Biochemist: The target is a DUF3846 domain-containing protein from Priestia aryabhattai: MLKVIIVEPNEMPYVREIGDGLYCMRKIVGGYIECVNLGIGLTLVCNEEGKLNGLPPNRIVGGDVIAGTFFLTKREANTGDFVDLSELEIEMLMNDFCEFVIGR

The starting binder is a nanobody: EVQLVESGGGLVQTGGSLRLSCTASGSISSFDTIGWYRQVPGTQYELVAGITKSDRTAYEDSVKGRFTISRDNAKNTLYLQMNSLKPEDTGMYYCAGINLRYATDSWGQGTQVTVSS

The predicted pose of the binder on its target:
Amino acid sequence: MLKVIIVEPNEMPYVREIGDGLYCMRKIVGGYIECVNLGIGLTLVCNEEGKLNGLPPNRIVGGDVIAGTFFLTKREANTGDFVDLSELEIEMLMNDFCEFVIGR
Amino acid sequence: EVQLVESGGGLVQTGGSLRLSCTASGSISSFDTIGWYRQVPGTQYELVAGITKSDRTAYEDSVKGRFTISRDNAKNTLYLQMNSLKPEDTGMYYCAGINLRYATDSWGQGTQVTVSS
């Protein structure tokens, strides 16, 4: 299980524990996943073809629009394994996406 | 590109104090979050204290009440006041921040803190 931050279009972010398998991640984003490295081990996981599949615009990250639901997670630097966000990391990140809503 | 440079590390006895500084080459307020990370060799980086763009602060439980993070936007400097230091606080301390708009991070080179018994 992974503790992550889920960000849905036009919604406040929320914390959730998800399965750490690829199947669970694909269900969350609604398709094949794309990982965007945000630095400091922080990783954004979104739908690889979200814009092509017409998913709703969500947030602007990395100078680009992320379409559809995405989640924030952490990857261990040496192994690349997905790991839990710490409580401190969650506290720091939760407000970054509350006021950054595109559309609707 | 904002560059970060730490200073203020050193050797101190248990119970002592140090103040770390992190000076940004540009606007430190451009970071969505910025904080202090520490690492003992062979371990993962650990976020010790952080501050958000809206000045919310957060601390790891083991340092609460002993460490204080602050930011001076006019001087483009982040501080960590470390009081009541313990040997377990020993490590390399890094200033690091995230800019979500550009999907980038910035890291300093680190400053060593060593707490002797």

How does it sit?

Structural biologist: Every structure and binding effect here is computed, not measured. Numbering runs sequentially along each chain, without an antibody scheme. The binder's CDR3 lies along the target's Leu38 to Ile40, and the backbone of its Leu100 and Arg101 hydrogen-bonds to the target's Gly62 and Gly63. Framework residues Tyr37 and Trp107 help cover the target's Ile40. The binder's Thr33, Leu47, Thr52 and Ala58 meet a target helix bearing Leu88, Glu91 and Met92. Its Arg56 forms a salt bridge with that Glu91, while its Asp32 lies near the target's like-charged Asp96.

Biochemist: Taking that as the parent, would you expect Ile51Val to loosen its hold?

Structural biologist: No, the predicted hold is about the same. Either side chain at this CDR2 position only grazes the target's Met92, so losing a carbon probably matters little. The parent stays.

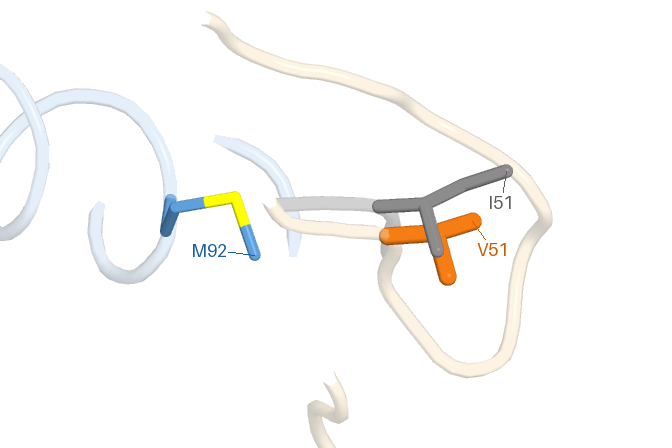
Ile51Val beside the target's Met92, with the old side chain gray, the new one orange and target residues blue. Throughout, dashed lines are the polar contacts of just the one model drawn; the text follows the consensus of the predictions, so the two can differ.

Biochemist: Imagine the parent with Thr33Tyr + Tyr102Glu. How would its affinity compare?

Structural biologist: Predicted affinity is comparable, so neither change is kept. In CDR1, tyrosine rests on the target's Met92 as threonine did, and position 102 in CDR3 remains peripheral. Elsewhere, the binder's Leu100 loses contact with the target's Asp96, and its Asp61 nears the target's like-charged Glu87.

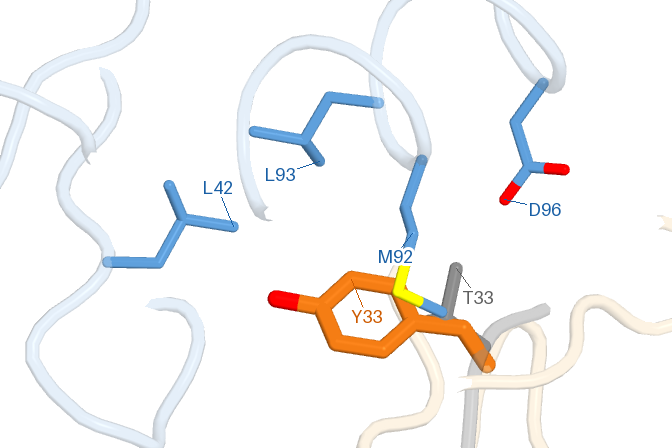
Thr33Tyr with the target's Leu42, Met92, Leu93 and Asp96.

Biochemist: What's Gly50Thr + Tyr102Arg + Asp105Glu likely to do to binding?

Structural biologist: Diminish it, by prediction, and the model finds no reliable placement. In the parent, Asp105 hydrogen-bonds to the backbone of the target's Ile40, while the other two positions hardly reach the target. Longer glutamate might spoil that bond, or threonine might crowd position 50, but the causes can't be separated. The parent stands.

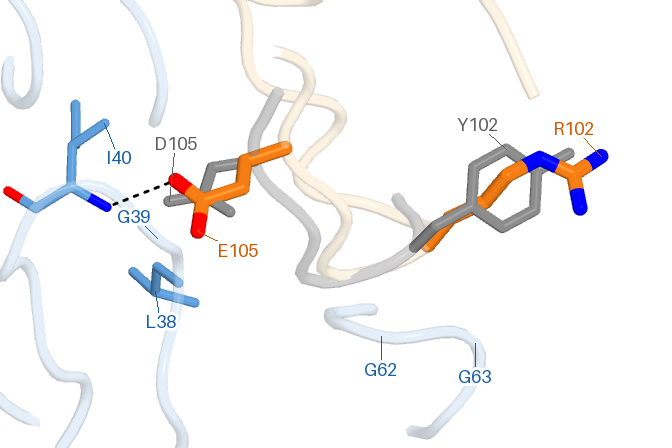
Asp105Glu and Tyr102Arg with the target's Leu38, Gly39, Ile40, Gly62 and Gly63.

Biochemist: How is binding affected by Thr52Asn + Tyr102Thr?

Structural biologist: Positively, in the prediction, and this becomes the parent. In CDR2, Thr52 lay against the target's Met92, whereas asparagine lightly brushes its Glu91, Met92, Asn95 and Asp96. Position 102 still just skims the target's Gly62. An amide may suit that partly polar rim, but the contacts don't really explain the gain.

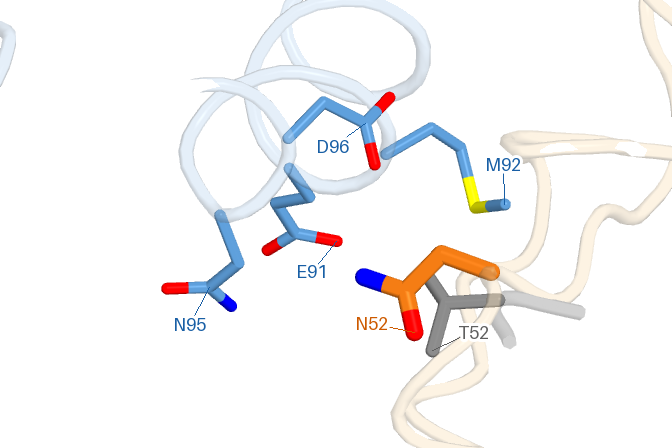
Thr52Asn with the target's Glu91, Met92, Asn95 and Asp96.

Biochemist: Would you expect Asp32Tyr + Thr33Ile to loosen the hold?

Structural biologist: Yes, the modelled hold loosens, so both are dropped. Locally it looks attractive: Tyr32 removes the like-charge pairing, bonds to the backbone of the target's Asp96 and leans on its Phe100, while Ile33 reaches the target's Leu93 as well as Met92. But the binder's Gln44 loses the target's Glu76, and its Leu100 loses Asp96. The added bulk may shift the whole nanobody.

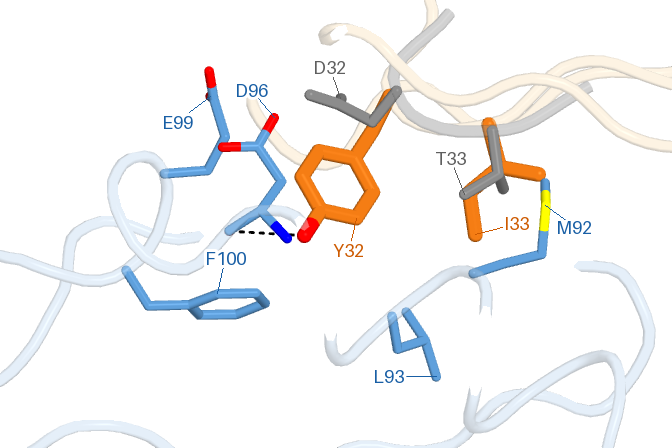
Thr33Ile and Asp32Tyr with the target's Met92, Leu93, Asp96, Glu99 and Phe100.

Biochemist: Suppose only Leu100Pro differs from the parent. How does affinity compare?

Structural biologist: It is predicted to be far lower, with no dependable pose, so leucine stays. Leucine nestles against the target's Leu38, Asp96 and Phe97, and its backbone bonds to the target's Gly62. Proline has less reach, lacks a backbone NH and constrains the loop, so it could undermine both roles.

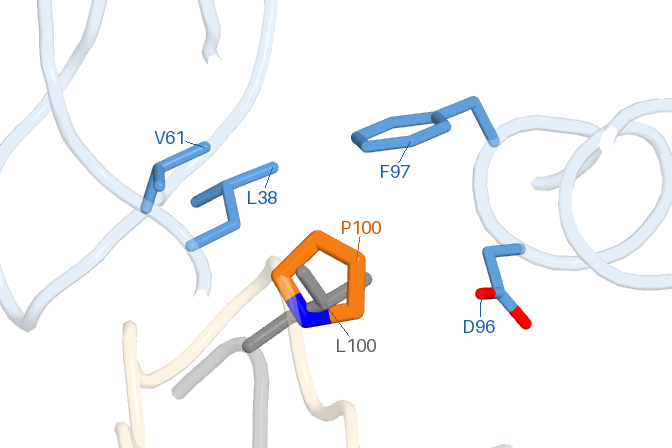
Leu100Pro with the target's Leu38, Val61, Asp96 and Phe97.

Biochemist: What's Asn52Thr + Leu100Trp + Arg101Leu likely to do?

Structural biologist: Greatly diminish binding, the model says, again without a trustworthy pose. This restores the earlier threonine and alters both CDR3 residues whose backbone bonds to the target's Gly62 and Gly63. Tryptophan may be too large for leucine's place, though this step doesn't isolate it. Nothing carries forward.

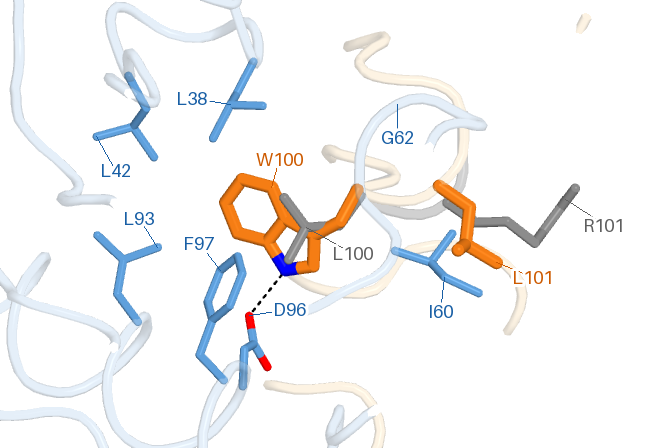
Leu100Trp and Arg101Leu with the target's Leu38, Leu42, Ile60, Gly62, Leu93, Asp96 and Phe97.

Biochemist: And how is binding affected by Ala58Gly?

Structural biologist: Positively, as computed, making this the new parent. The CDR2 alanine pressed against the target's Leu88, Glu91 and Met92, and glycine merely skirts them. Less contact can be better: removing the methyl may let the helix settle more comfortably against the nanobody.

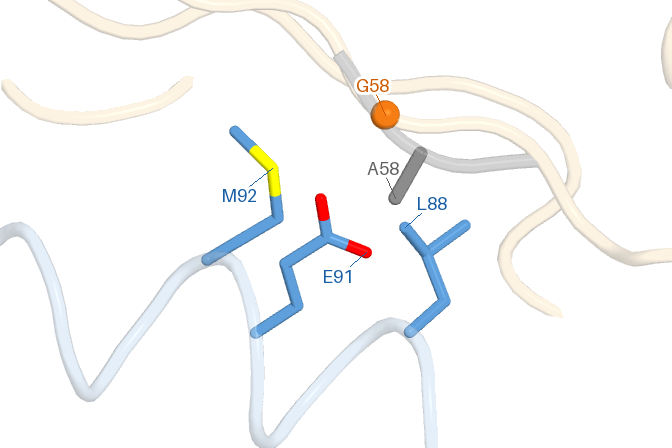
Ala58Gly with the target's Leu88, Glu91 and Met92.

Biochemist: Would Asp32Asn + Thr33Met + Arg101Ala loosen the hold?

Structural biologist: No, it is predicted to tighten, and all three enter the parent. Asn32 contacts and hydrogen-bonds to the target's Asp96, plausibly a better partner for an amide than for another acid. Met33 gives up threonine's bond to that aspartate but still lies on the target's Met92. Ala101 keeps the backbone bond to the target's Gly63, which needs no arginine side chain. The binder's Ala103 also gains the target's Leu38, while its Arg56 loses Asn95. The credit belongs to the set.

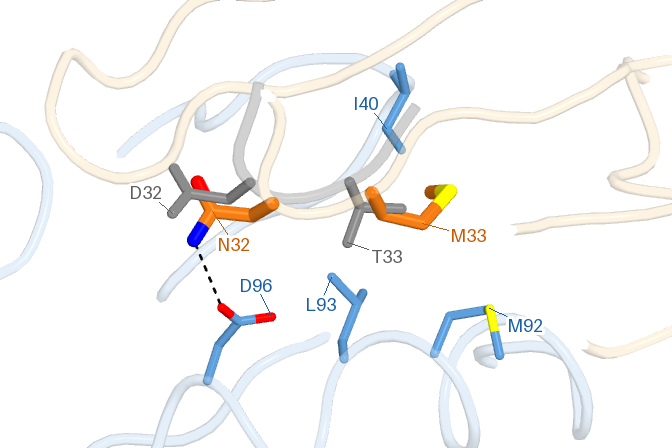
Thr33Met and Asp32Asn with the target's Ile40, Met92, Leu93 and Asp96.

Biochemist: Picture the parent with Met33Tyr + Asn52Leu + Arg56Gly + Thr104Ser. How would affinity compare?

Structural biologist: Lower, by prediction, so the parent remains. Tyr33 spreads onto the target's Ile40 and Leu93, and Leu52 settles on its Met92 and Asn95. Gly56 loses arginine's light contact, and position 104 stays marginal. Meanwhile the binder's Ile98 and Ala103 lose the target's Gly39 and Leu38, respectively. Extra bulk at the helix may displace CDR3, but tyrosine at 33 was tolerated earlier, so it can't simply take the blame.

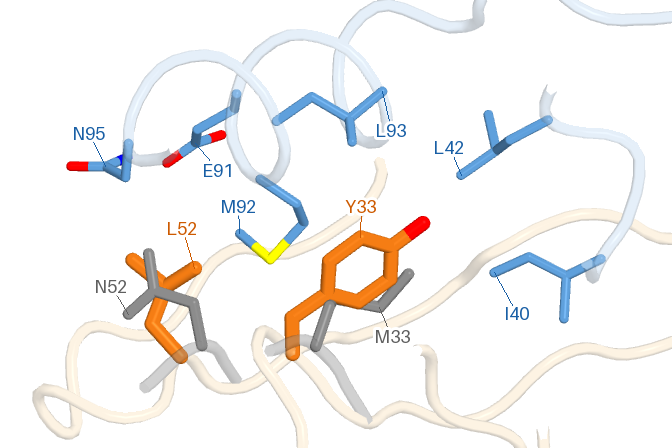
Met33Tyr and Asn52Leu with the target's Ile40, Leu42, Glu91, Met92, Leu93 and Asn95.

Biochemist: What's Gly58Leu likely to do to binding?

Structural biologist: Sharply diminish it, according to the model, so glycine stays. Leucine makes firmer contact with the target's Glu91 and Met92, but the binder's Leu47 loses the target's Glu89 and its Ala103 loses Leu38. With glycine also ahead of alanine, I infer that a side chain here props the partners apart.

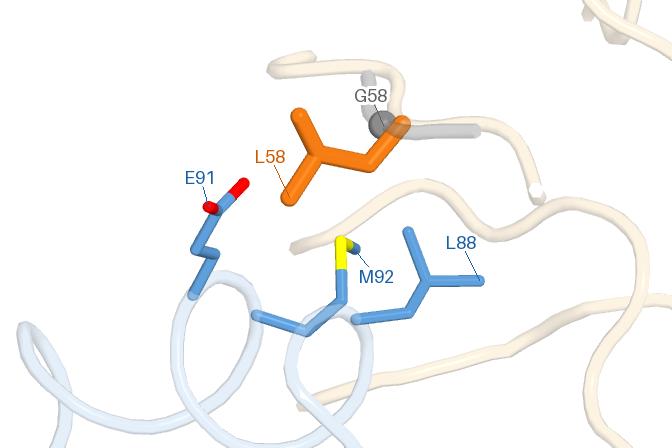
Gly58Leu with the target's Leu88, Glu91 and Met92.

Biochemist: How is binding affected by Lys53Arg + Arg56Leu + Thr57Ile + Ile98Arg?

Structural biologist: Positively, in the calculation, and all four join the parent. Arg56 by now only brushed the target, whereas leucine lies against its Glu91 and Met92. In CDR3, Arg98 trades isoleucine's contact with the target's Ile40 for Leu38, keeps Gly39 and Leu42, and bonds to the Gly39 backbone. Arginine's long stem can pack while its tip donates hydrogen bonds. The binder's Ala96 picks up the target's Ile40, and its Asn52 bonds to the backbone of the target's Met92, though Asn32 packs less closely. Positions 53 and 57 make little or no contact. No single change is proven responsible.

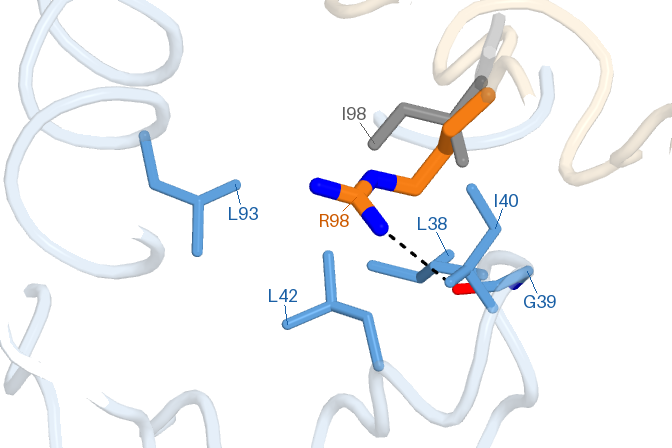
Ile98Arg with the target's Leu38, Gly39, Ile40, Leu42 and Leu93.

Biochemist: Would you expect Leu56Ile + Gly58Ala + Gly97Thr to loosen the hold?

Structural biologist: Yes, the predicted hold is much looser, and the parent is retained. Ile56 slackens leucine's contact with the target's Glu91 and Met92, Ala58 presses on its Leu88 and Met92, and Thr97, like glycine, only skims its Ile40. The binder's Leu47, Ala96 and Arg98 all lose contacts. That fits crowding at 58, though the other changes may contribute.

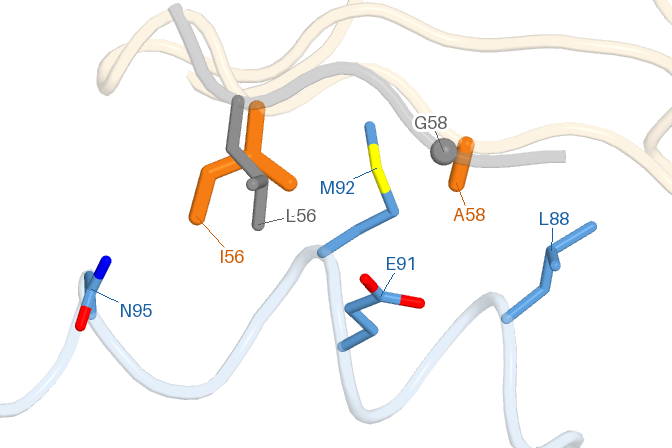
Gly58Ala and Leu56Ile with the target's Leu88, Glu91, Met92 and Asn95.

Biochemist: Imagine Arg98Glu alone. How would affinity compare?

Structural biologist: The computed affinity is far lower, so arginine stays. Glutamate touches the target's Ile40 but gives up Leu38, Leu42 and the bond to Gly39. It also puts negative charge near the target's Asp96, which loses its bond to the binder's Asn32. Repulsion and lost packing probably both count.

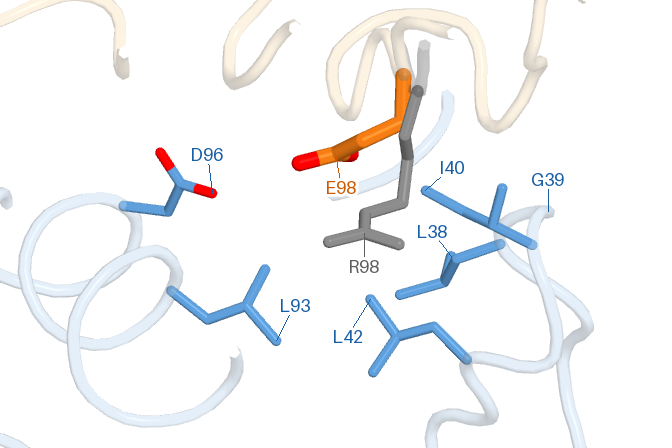
Arg98Glu with the target's Leu38, Gly39, Ile40, Leu42, Leu93 and Asp96.

Biochemist: What's Leu100Arg likely to do?

Structural biologist: Diminish predicted binding greatly, so it isn't kept. Arginine retains the target's Gly62 and Phe97, reaches its Val61, bonds to its Asp96 backbone and forms a salt bridge with its Glu99. But it abandons the target's Leu38, and the binder's Asn52, Leu56 and Arg98 each lose a contact. New polar bonds apparently can't replace leucine's hydrophobic fit.

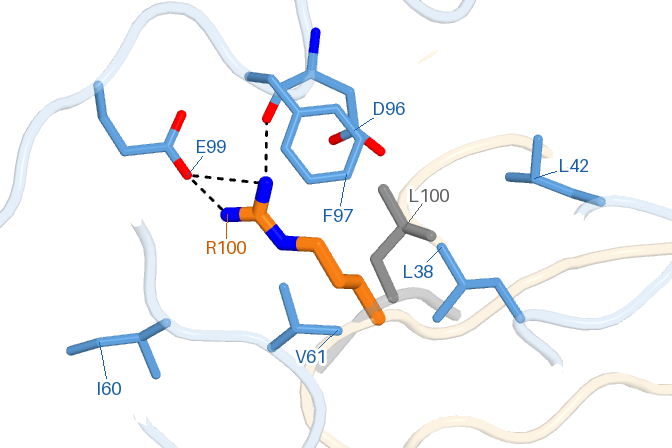
Leu100Arg with the target's Leu38, Leu42, Ile60, Val61, Asp96, Phe97 and Glu99.

Biochemist: How is binding affected by Met33Trp?

Structural biologist: Very negatively, in the model, and methionine stays. Tryptophan still lies on the target's Met92, but the binder's Asn32 loses its bond to the target's Asp96, Asn52 swaps its bond from the target's Met92 to Asn95, and Leu47 loses the target's Glu89. The double ring probably unsettles its neighbors.

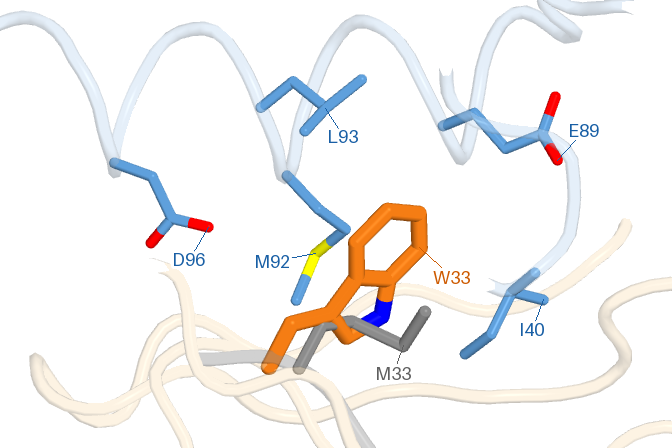
Met33Trp with the target's Ile40, Glu89, Met92, Leu93 and Asp96.

Biochemist: Which design comes out best?

Structural biologist: The current parent, predicted to bind far better than the start, with a confidently modelled interface. It carries Asp32Asn + Thr33Met + Thr52Asn + Lys53Arg + Arg56Leu + Thr57Ile + Ala58Gly + Ile98Arg + Arg101Ala + Tyr102Thr.

Its sequence is: EVQLVESGGGLVQTGGSLRLSCTASGSISSFNMIGWYRQVPGTQYELVAGINRSDLIGYEDSVKGRFTISRDNAKNTLYLQMNSLKPEDTGMYYCAGRNLATATDSWGQGTQVTVSS

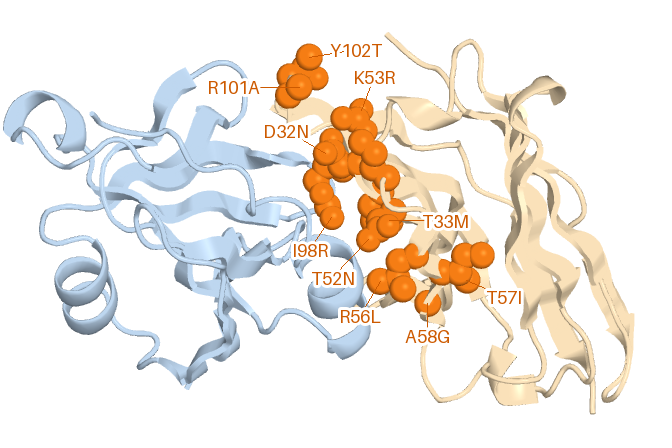
The whole final complex, with the target pale blue, the binder pale orange and side chains that differ from the start as orange spheres.

Biochemist: So what does this target want from a binder?

Structural biologist: The predictions favor a CDR3 with leucine at 100 against the target's Leu38 and Phe97, backbone bonds to its Gly62 and Gly63, and arginine at 98 beside its Gly39. They keep the target's Ile40 covered by the binder's Tyr37, Ala96, Asp105 and Trp107.

At the target's helix, they favor glycine at binder position 58, alongside Leu47. The best design also has Met33 and Leu56 on the target's Met92, with Asn32 and Asn52 supplying hydrogen bonds, though those four arrived with other changes.

They disfavor bulk at 58, tryptophan at 33, glutamate at 98, and proline or arginine at 100. Extra local contact tends not to pay when it costs contacts elsewhere.